# Mutations in a minibinder against a DUF2794 domain-containing protein

The target is a DUF2794 domain-containing protein from Alphaproteobacteria.

Target sequence: MGEVILLSGRRRRYRVVYFCRGELQQLLRLFSRHVECGEWLDYSIDTDERAAVFCVYRRAHDAPLYEIHKIGPEGHCSTHFLTIAGGSIIKRSQRIDSLLRMFEPPLQAVP

Starting minibinder: GLVLLVIITKTKKFFTAHVFEFDKDDDEGHVMALNFSITIPRTSGNDELDLRELKRLARKLAKENNMAIEFVQ

This is the structural model for those sequences.
């Protein structure tokens, strides 16, 4: 993996959506928990002018089990986050912590 | 300038250093794409020793690339 270097050898970071440190910390903590229980094997990160995408995989060479997108601002829409599974958006939020709660185990009360 | 940003995660069996490039002059604090990760087993019985070894490997990488390094947990 490397960075795209264009024009005079500089990176394209000014036109690319990136995760920030806090977002990556949350994503990687989540990833680590799911690796621990055997549900996830690996992850990847891809970035372009529209989005940064954190993908998680159950097996090597498979399609991603989940994709977590950070969508940059566009027109009236501010930065927001999506979870995609099976090609469909299954969760949206303006906050990554709210989005990632979908991966927390449900609380169960014992009667 | 560019800094190696290392985010360390822990599972029961492993420590992993996830290595990124970070431009400390970026006002928005954006982190560049992942370069790679380093994973070591937690076999010493002493987390401090295992973490020290992991950080040593990451510092060696930073030195080889003439980059500063920053650890985050």

All structures and binding effects described here are predicted by computation, not measured in the laboratory.

## Round 1: glutamine in place of Glu70

The starting design is the first template. Its Glu70, on the fourth strand, forms a salt bridge with the target's Arg21. With glutamine here, predicted binding is essentially unchanged, and the template stays. Gln70 hydrogen-bonds to Arg21 and the binder's Val72 gains contact with that arginine, so the charge seems dispensable.

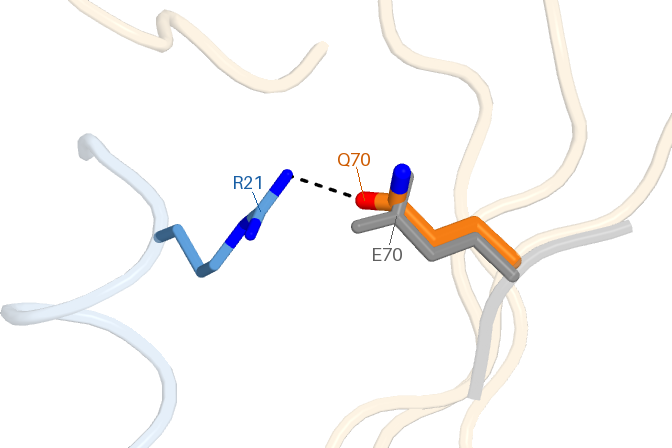
Glutamine in place of Glu70 near Arg21, with the old side chain gray, the new one orange and the target blue. Throughout, dashed lines are the polar contacts of just the one model drawn; only those that persist from model to model count as bonds in the text.

## Round 2: arginine in place of Ile7

Ile7, on the binder's first strand, rests against Leu24, Gln25 and Leu28 of a target helix. The arginine variant ranks far worse and is dropped. It has no reliably predicted binding mode, probably because a long, charged side chain suits this leucine surface poorly.

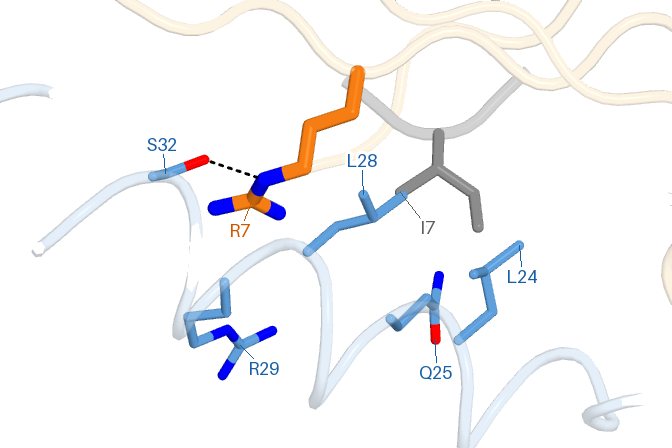
Arginine in place of Ile7, with target Leu24, Gln25 and Leu28.

## Round 3: alanine in place of Lys10 and serine in place of Lys12

The binder's Lys10 hydrogen-bonds through its backbone to target Ser32. Lys12, in the following loop, bonds likewise to target Glu36 and leans against it. The modelled interface improves, and the double mutant becomes the template. The backbone bonds survive, and Ser12 adds a side-chain hydrogen bond to Glu36. Its short hydroxyl group may be well placed for the carboxylate, though neither mutation is tested alone.

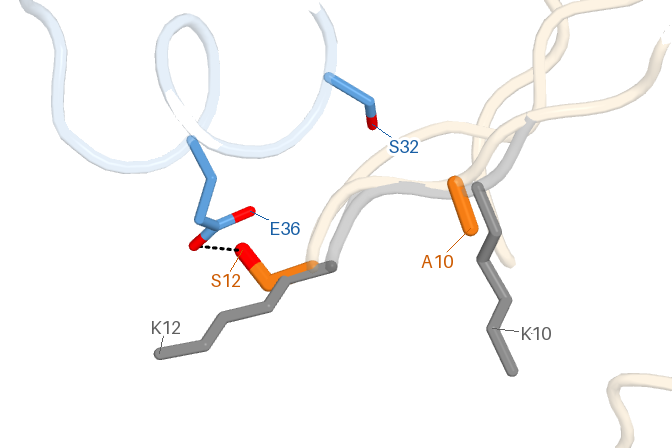
Alanine in place of Lys10 and serine in place of Lys12, with target Ser32 and Glu36.

## Round 4: valine in place of Phe20 and proline in place of Glu70

Phe20, on the binder's second strand, lies against the target's Leu24, Leu28 and Ile45, while Glu70 pairs with target Arg21. Predicted binding is greatly reduced, so neither mutation is kept. The binder cannot be placed with confidence. Valine may underfill the hydrophobic patch and proline may disrupt its strand, but their effects cannot be separated.

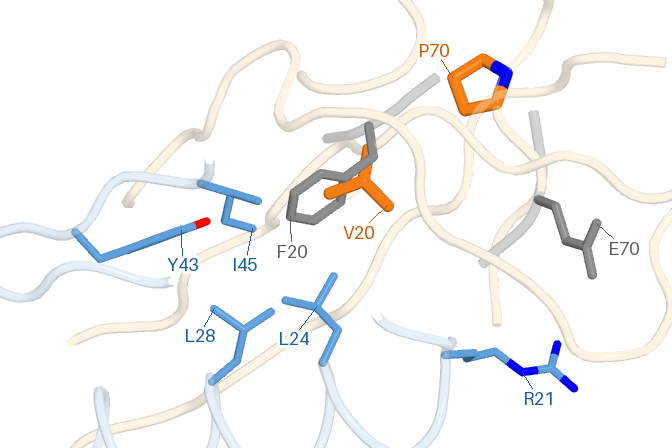
Valine in place of Phe20 and proline in place of Glu70, with target Arg21, Leu24, Leu28 and Ile45.

## Round 5: glutamine in place of Val72

Val72, near the binder's C-terminus, touches the target's Gln25. With glutamine, the design ranks better and takes over as the template. Gln72 lies along Arg21 and Gln25, hydrogen-bonding to their side chains and to the Arg21 backbone. An amide can both donate and accept hydrogen bonds, which plausibly suits this polar spot better than valine does.

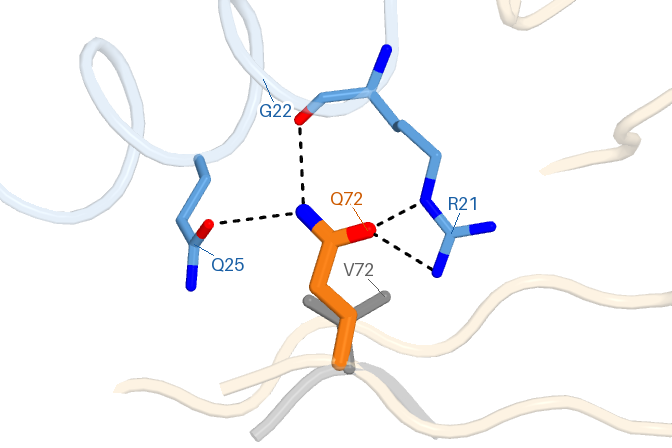
Glutamine in place of Val72, with target Arg21 and Gln25.

## Round 6: proline in place of Gln72

The newly adopted Gln72 bonds to and rests on the target's Arg21 and Gln25. Proline makes the modelled interface deteriorate sharply, and glutamine is retained. Pro72 merely touches Arg21. The loss of hydrogen bonding probably contributes, as may the ring's constraint on the backbone.

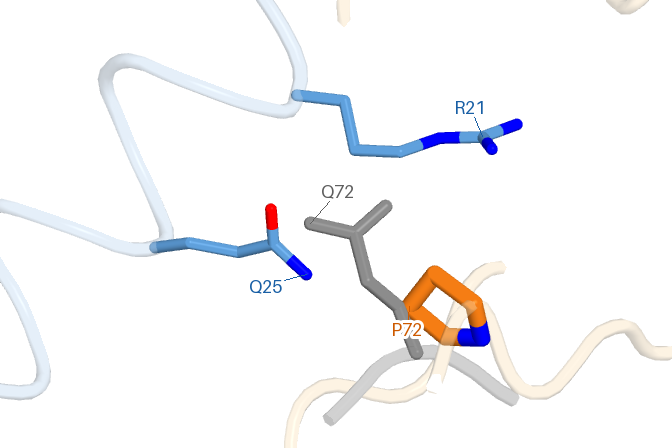
Proline in place of Gln72, with target Arg21 and Gln25 and the old binder overlaid on the new pose.

## Round 7: tyrosine in place of Glu70

The template's Glu70 still forms its salt bridge with target Arg21. The tyrosine variant ranks about the same and is not adopted. Tyr70 makes no lasting target contact, and the binder's Gln72 loses a hydrogen bond to Arg21. As in round 1, the salt bridge appears to contribute little.

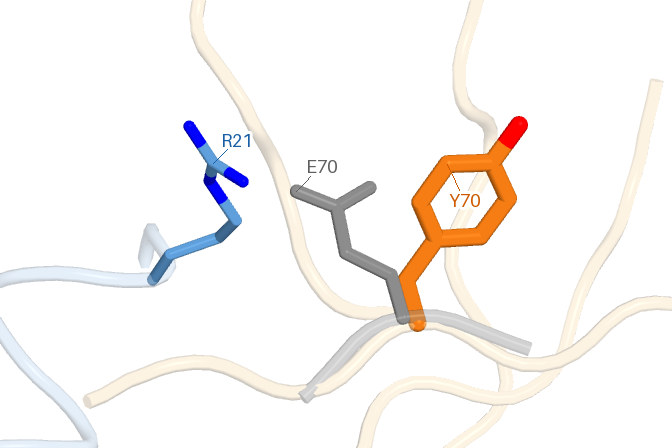
Tyrosine in place of Glu70, with target Arg21.

## Round 8: tryptophan in place of Gly29 and valine in place of Met32

In a binder loop, Gly29 makes a backbone-to-backbone hydrogen bond with target Arg21, and Met32 touches target Tyr18. Together the mutations rank far worse, leaving the template as it is. Val32 still meets Tyr18, but Trp29 contacts target Arg13 instead of Arg21. The binder also loses the contacts of His30 with Tyr18, Val31 with Arg21, and Gln72 with the Arg21 backbone. The loop may need glycine's flexibility, although either mutation could be responsible.

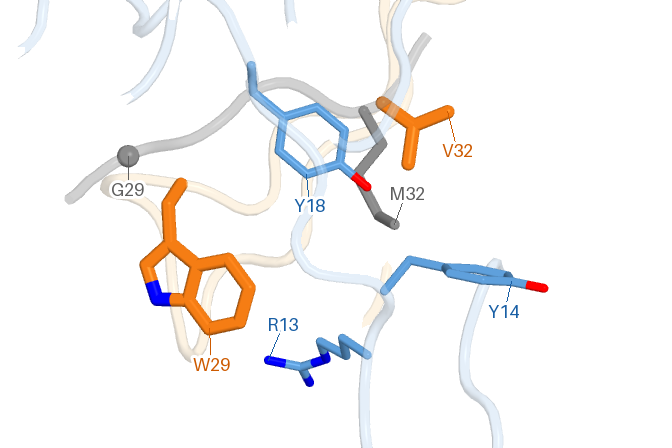
Tryptophan in place of Gly29 and valine in place of Met32, with target Arg13 and Tyr18 and the old binder overlaid on the new pose.

## Round 9: tyrosine in place of Val31

Val31, in the same binder loop, pairs its backbone with that of target Phe19 and nestles against Cys20, Arg21 and Leu24. Predicted binding is much reduced, and valine stays. Tyr31 touches Tyr18, Phe19 and Leu24, but the backbone bond is gone and the binder's His30 leaves Tyr18. The ring is probably too bulky to let the backbones meet.

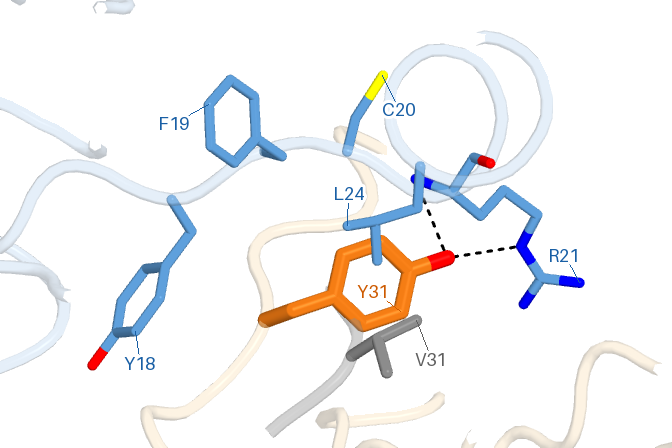
Tyrosine in place of Val31, with target Tyr18, Phe19, Cys20, Arg21 and Leu24.

## Round 10: methionine in place of His18

His18, on the binder's second strand, contacts the target's Leu28 and Tyr43 and hydrogen-bonds to the tyrosine. The modelled interface deteriorates severely, so the mutation is discarded. No dependable pose emerges. Methionine offers neither a flat ring nor a comparable hydrogen-bonding group, and either loss could matter.

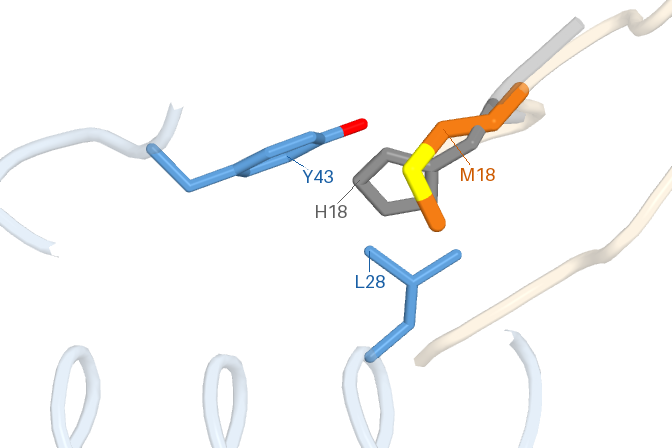
Methionine in place of His18, overlaid on the earlier pose, with target Leu28 and Tyr43.

## Round 11: arginine in place of Phe20

The binder's Phe20 covers the patch formed by target Leu24, Leu28 and Ile45. Arginine here ranks far worse and is set aside. The binder's position becomes uncertain, consistent with the cost of burying a charge among aliphatic side chains.

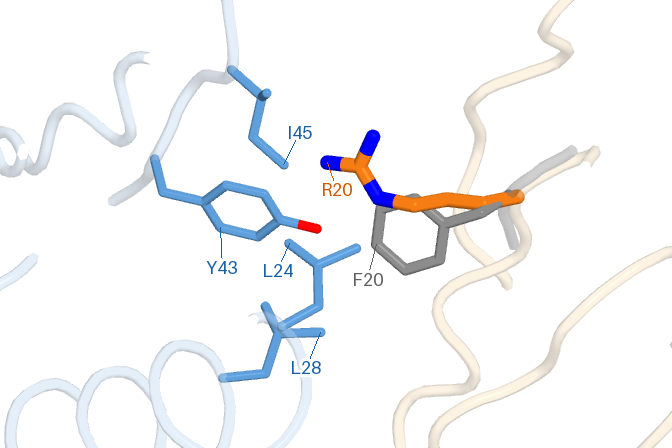
Arginine in place of Phe20, overlaid on the earlier pose, with target Leu24, Leu28 and Ile45.

## Round 12: tryptophan in place of Phe20

A larger aromatic replaces the binder ring that touches target Leu24, Leu28 and Ile45. Predicted binding is strongly reduced, and the template keeps phenylalanine. Trp20 retains Leu24 and Ile45 but trades Leu28 for Tyr43, while the binder's His30 gains contact with target Cys20. The site seems to select for size and shape as well as hydrophobicity.

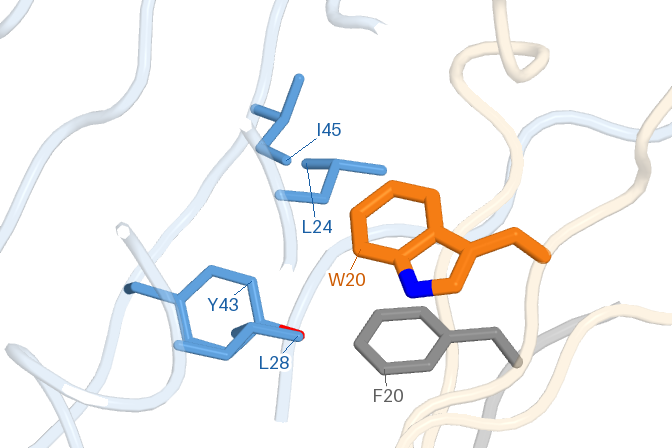
Tryptophan in place of Phe20, with target Leu24, Leu28, Tyr43 and Ile45.

## Round 13: asparagine in place of Gln73

The binder's last residue, Gln73, hydrogen-bonds through its backbone to the target's Gln25 and Arg29. Asparagine leaves the ranking about level and is not carried forward. Asn73 keeps only the bond to Gln25, suggesting that the link to Arg29 is minor.

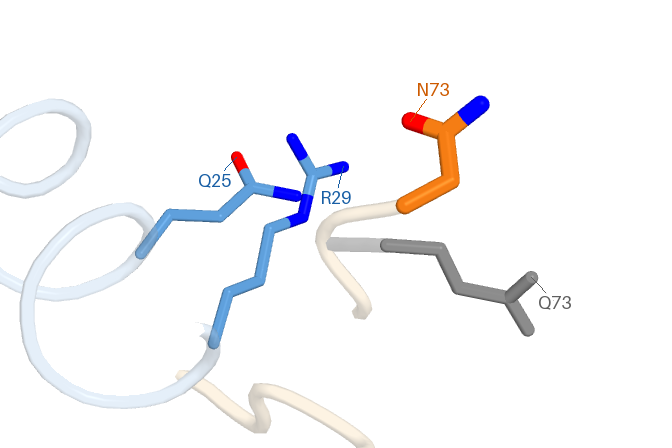
Asparagine in place of Gln73, with target Gln25 and Arg29.

## Round 14: glutamate in place of Gln72

The amide of the binder's Gln72 links target Arg21 and Gln25. With glutamate the design ranks worse, so the template stands. Glu72 touches Arg21 and forms a salt bridge with it, but loses Gln25 and the bond to the Arg21 backbone. A carboxylate cannot donate hydrogen bonds, which may explain why complementary charge does not compensate.

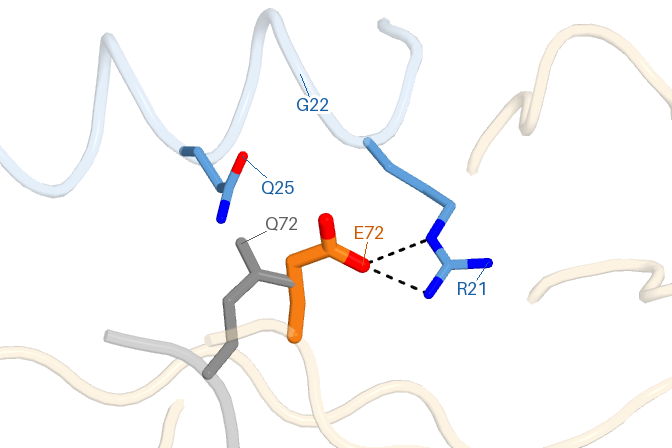
Glutamate in place of Gln72, with target Arg21 and Gln25.

## Round 15: serine in place of Gln73

The binder's Gln73 reaches target Gln25 and Arg29 through its main chain. Predicted binding is practically unchanged with serine, and the template remains. Ser73 preserves these bonds, so the side chain probably matters little.

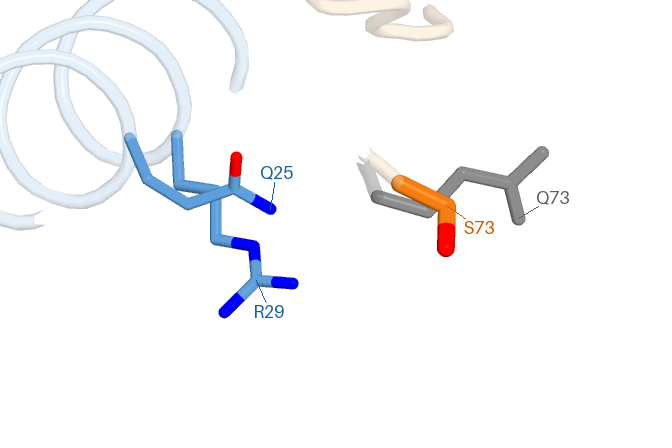
Serine in place of Gln73, with target Gln25 and Arg29.

## Round 16: isoleucine in place of Asn35

Asn35, on the binder's third strand, has no persistent contact with the target. The isoleucine variant ranks better and becomes the template. Ile35 has no such contact either, so the contacts do not explain the gain. Beta-branched residues favor strands, and this one might stabilize the binder's fold.

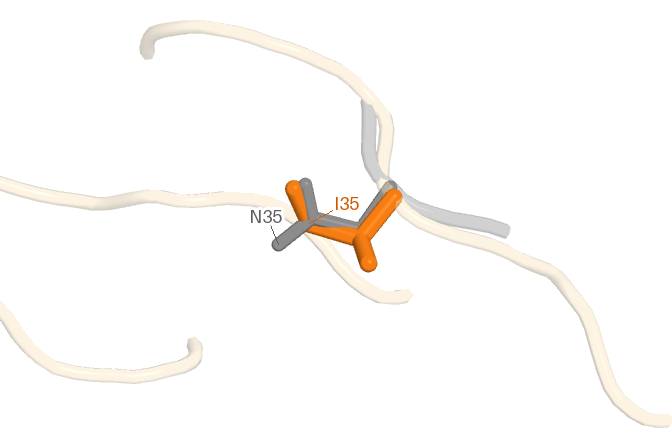
Isoleucine in place of Asn35, with no target residue close enough to draw.

## Round 17: glutamine in place of Gly29 and leucine in place of Val31

The binder's Gly29 and Val31 make backbone hydrogen bonds with target Arg21 and Phe19, respectively, and Val31 touches Cys20, Arg21 and Leu24. The modelled interface deteriorates greatly, and the pair is rejected. Leu31 keeps the side-chain contacts, but the backbone bonds vanish, Gln29 makes no stable contact, and the binder shifts, with its Gln72 no longer resting on target Gln25. Neither mutation is isolated, but rounds 8 and 9 also suggest that this loop tolerates added bulk poorly.

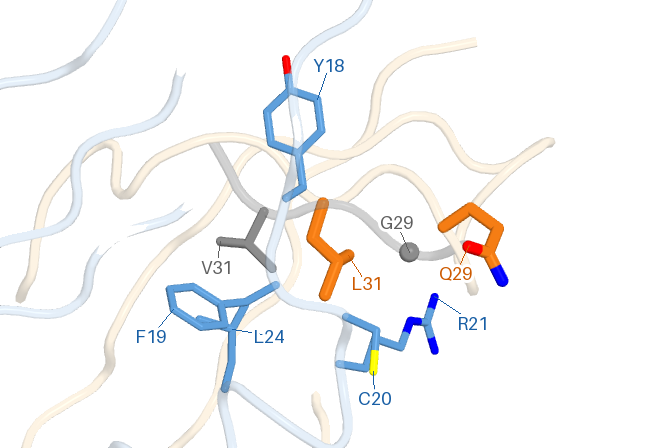
Glutamine in place of Gly29 and leucine in place of Val31, with target Phe19, Cys20, Arg21 and Leu24.

## Round 18: isoleucine in place of Thr11

Thr11, on the template's first strand, sits against the target's Val35 and Glu36. Predicted binding is heavily reduced, and threonine is kept. Ile11 touches Ser32 and Glu36 instead, and the binder's Ala10 loses its backbone bond to Ser32. The larger, nonpolar side chain may nudge the strand out of position.

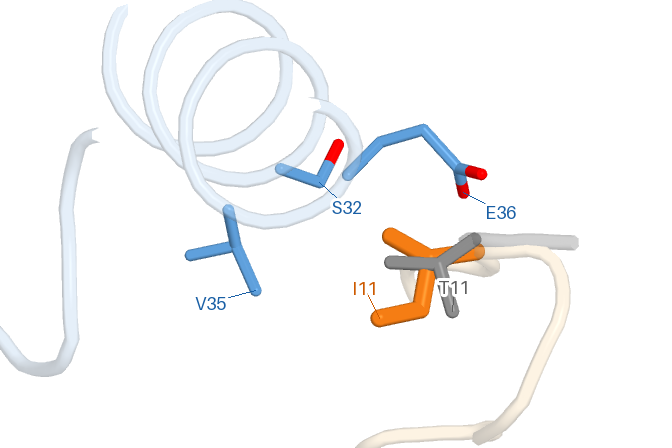
Isoleucine in place of Thr11, with target Ser32, Val35 and Glu36.

## The resulting design

The best design is the template from round 16, carrying Ala10, Ser12, Ile35 and Gln72. It ranks far better than the start, and its interface is predicted with confidence.

Final sequence: GLVLLVIITATSKFFTAHVFEFDKDDDEGHVMALIFSITIPRTSGNDELDLRELKRLARKLAKENNMAIEFQQ

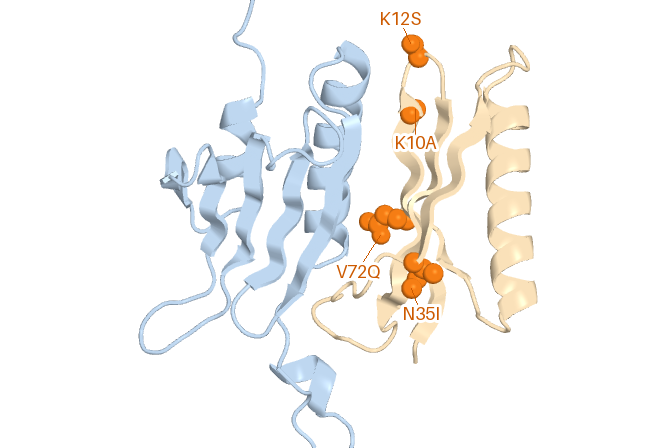
The final complex, with the target pale blue, the binder pale orange and the side chains that differ from the start as orange spheres.

## What the target wants from a binder

The predictions favor close-fitting hydrophobic side chains, the binder's Ile7 and Phe20, over the target's Leu24, Leu28 and Ile45, with His18 alongside to hydrogen-bond to target Tyr43. They also favor a compact binder loop, with Gly29 and Val31 pairing against the backbone of target Arg21 and Phe19.

At the polar margins, the preferred binder residues are a neutral amide at position 72, facing target Arg21 and Gln25, and the small Ala10, Thr11 and Ser12 along target Ser32, Val35 and Glu36. Isoleucine is favored at binder position 35, apparently indirectly, while positions 70 and 73 tolerate the single mutations tried.

The predictions argue against arginine on the hydrophobic patch, tryptophan at binder position 20, methionine at 18, added bulk at 11 or in the backbone-pairing loop, and proline or glutamate at 72.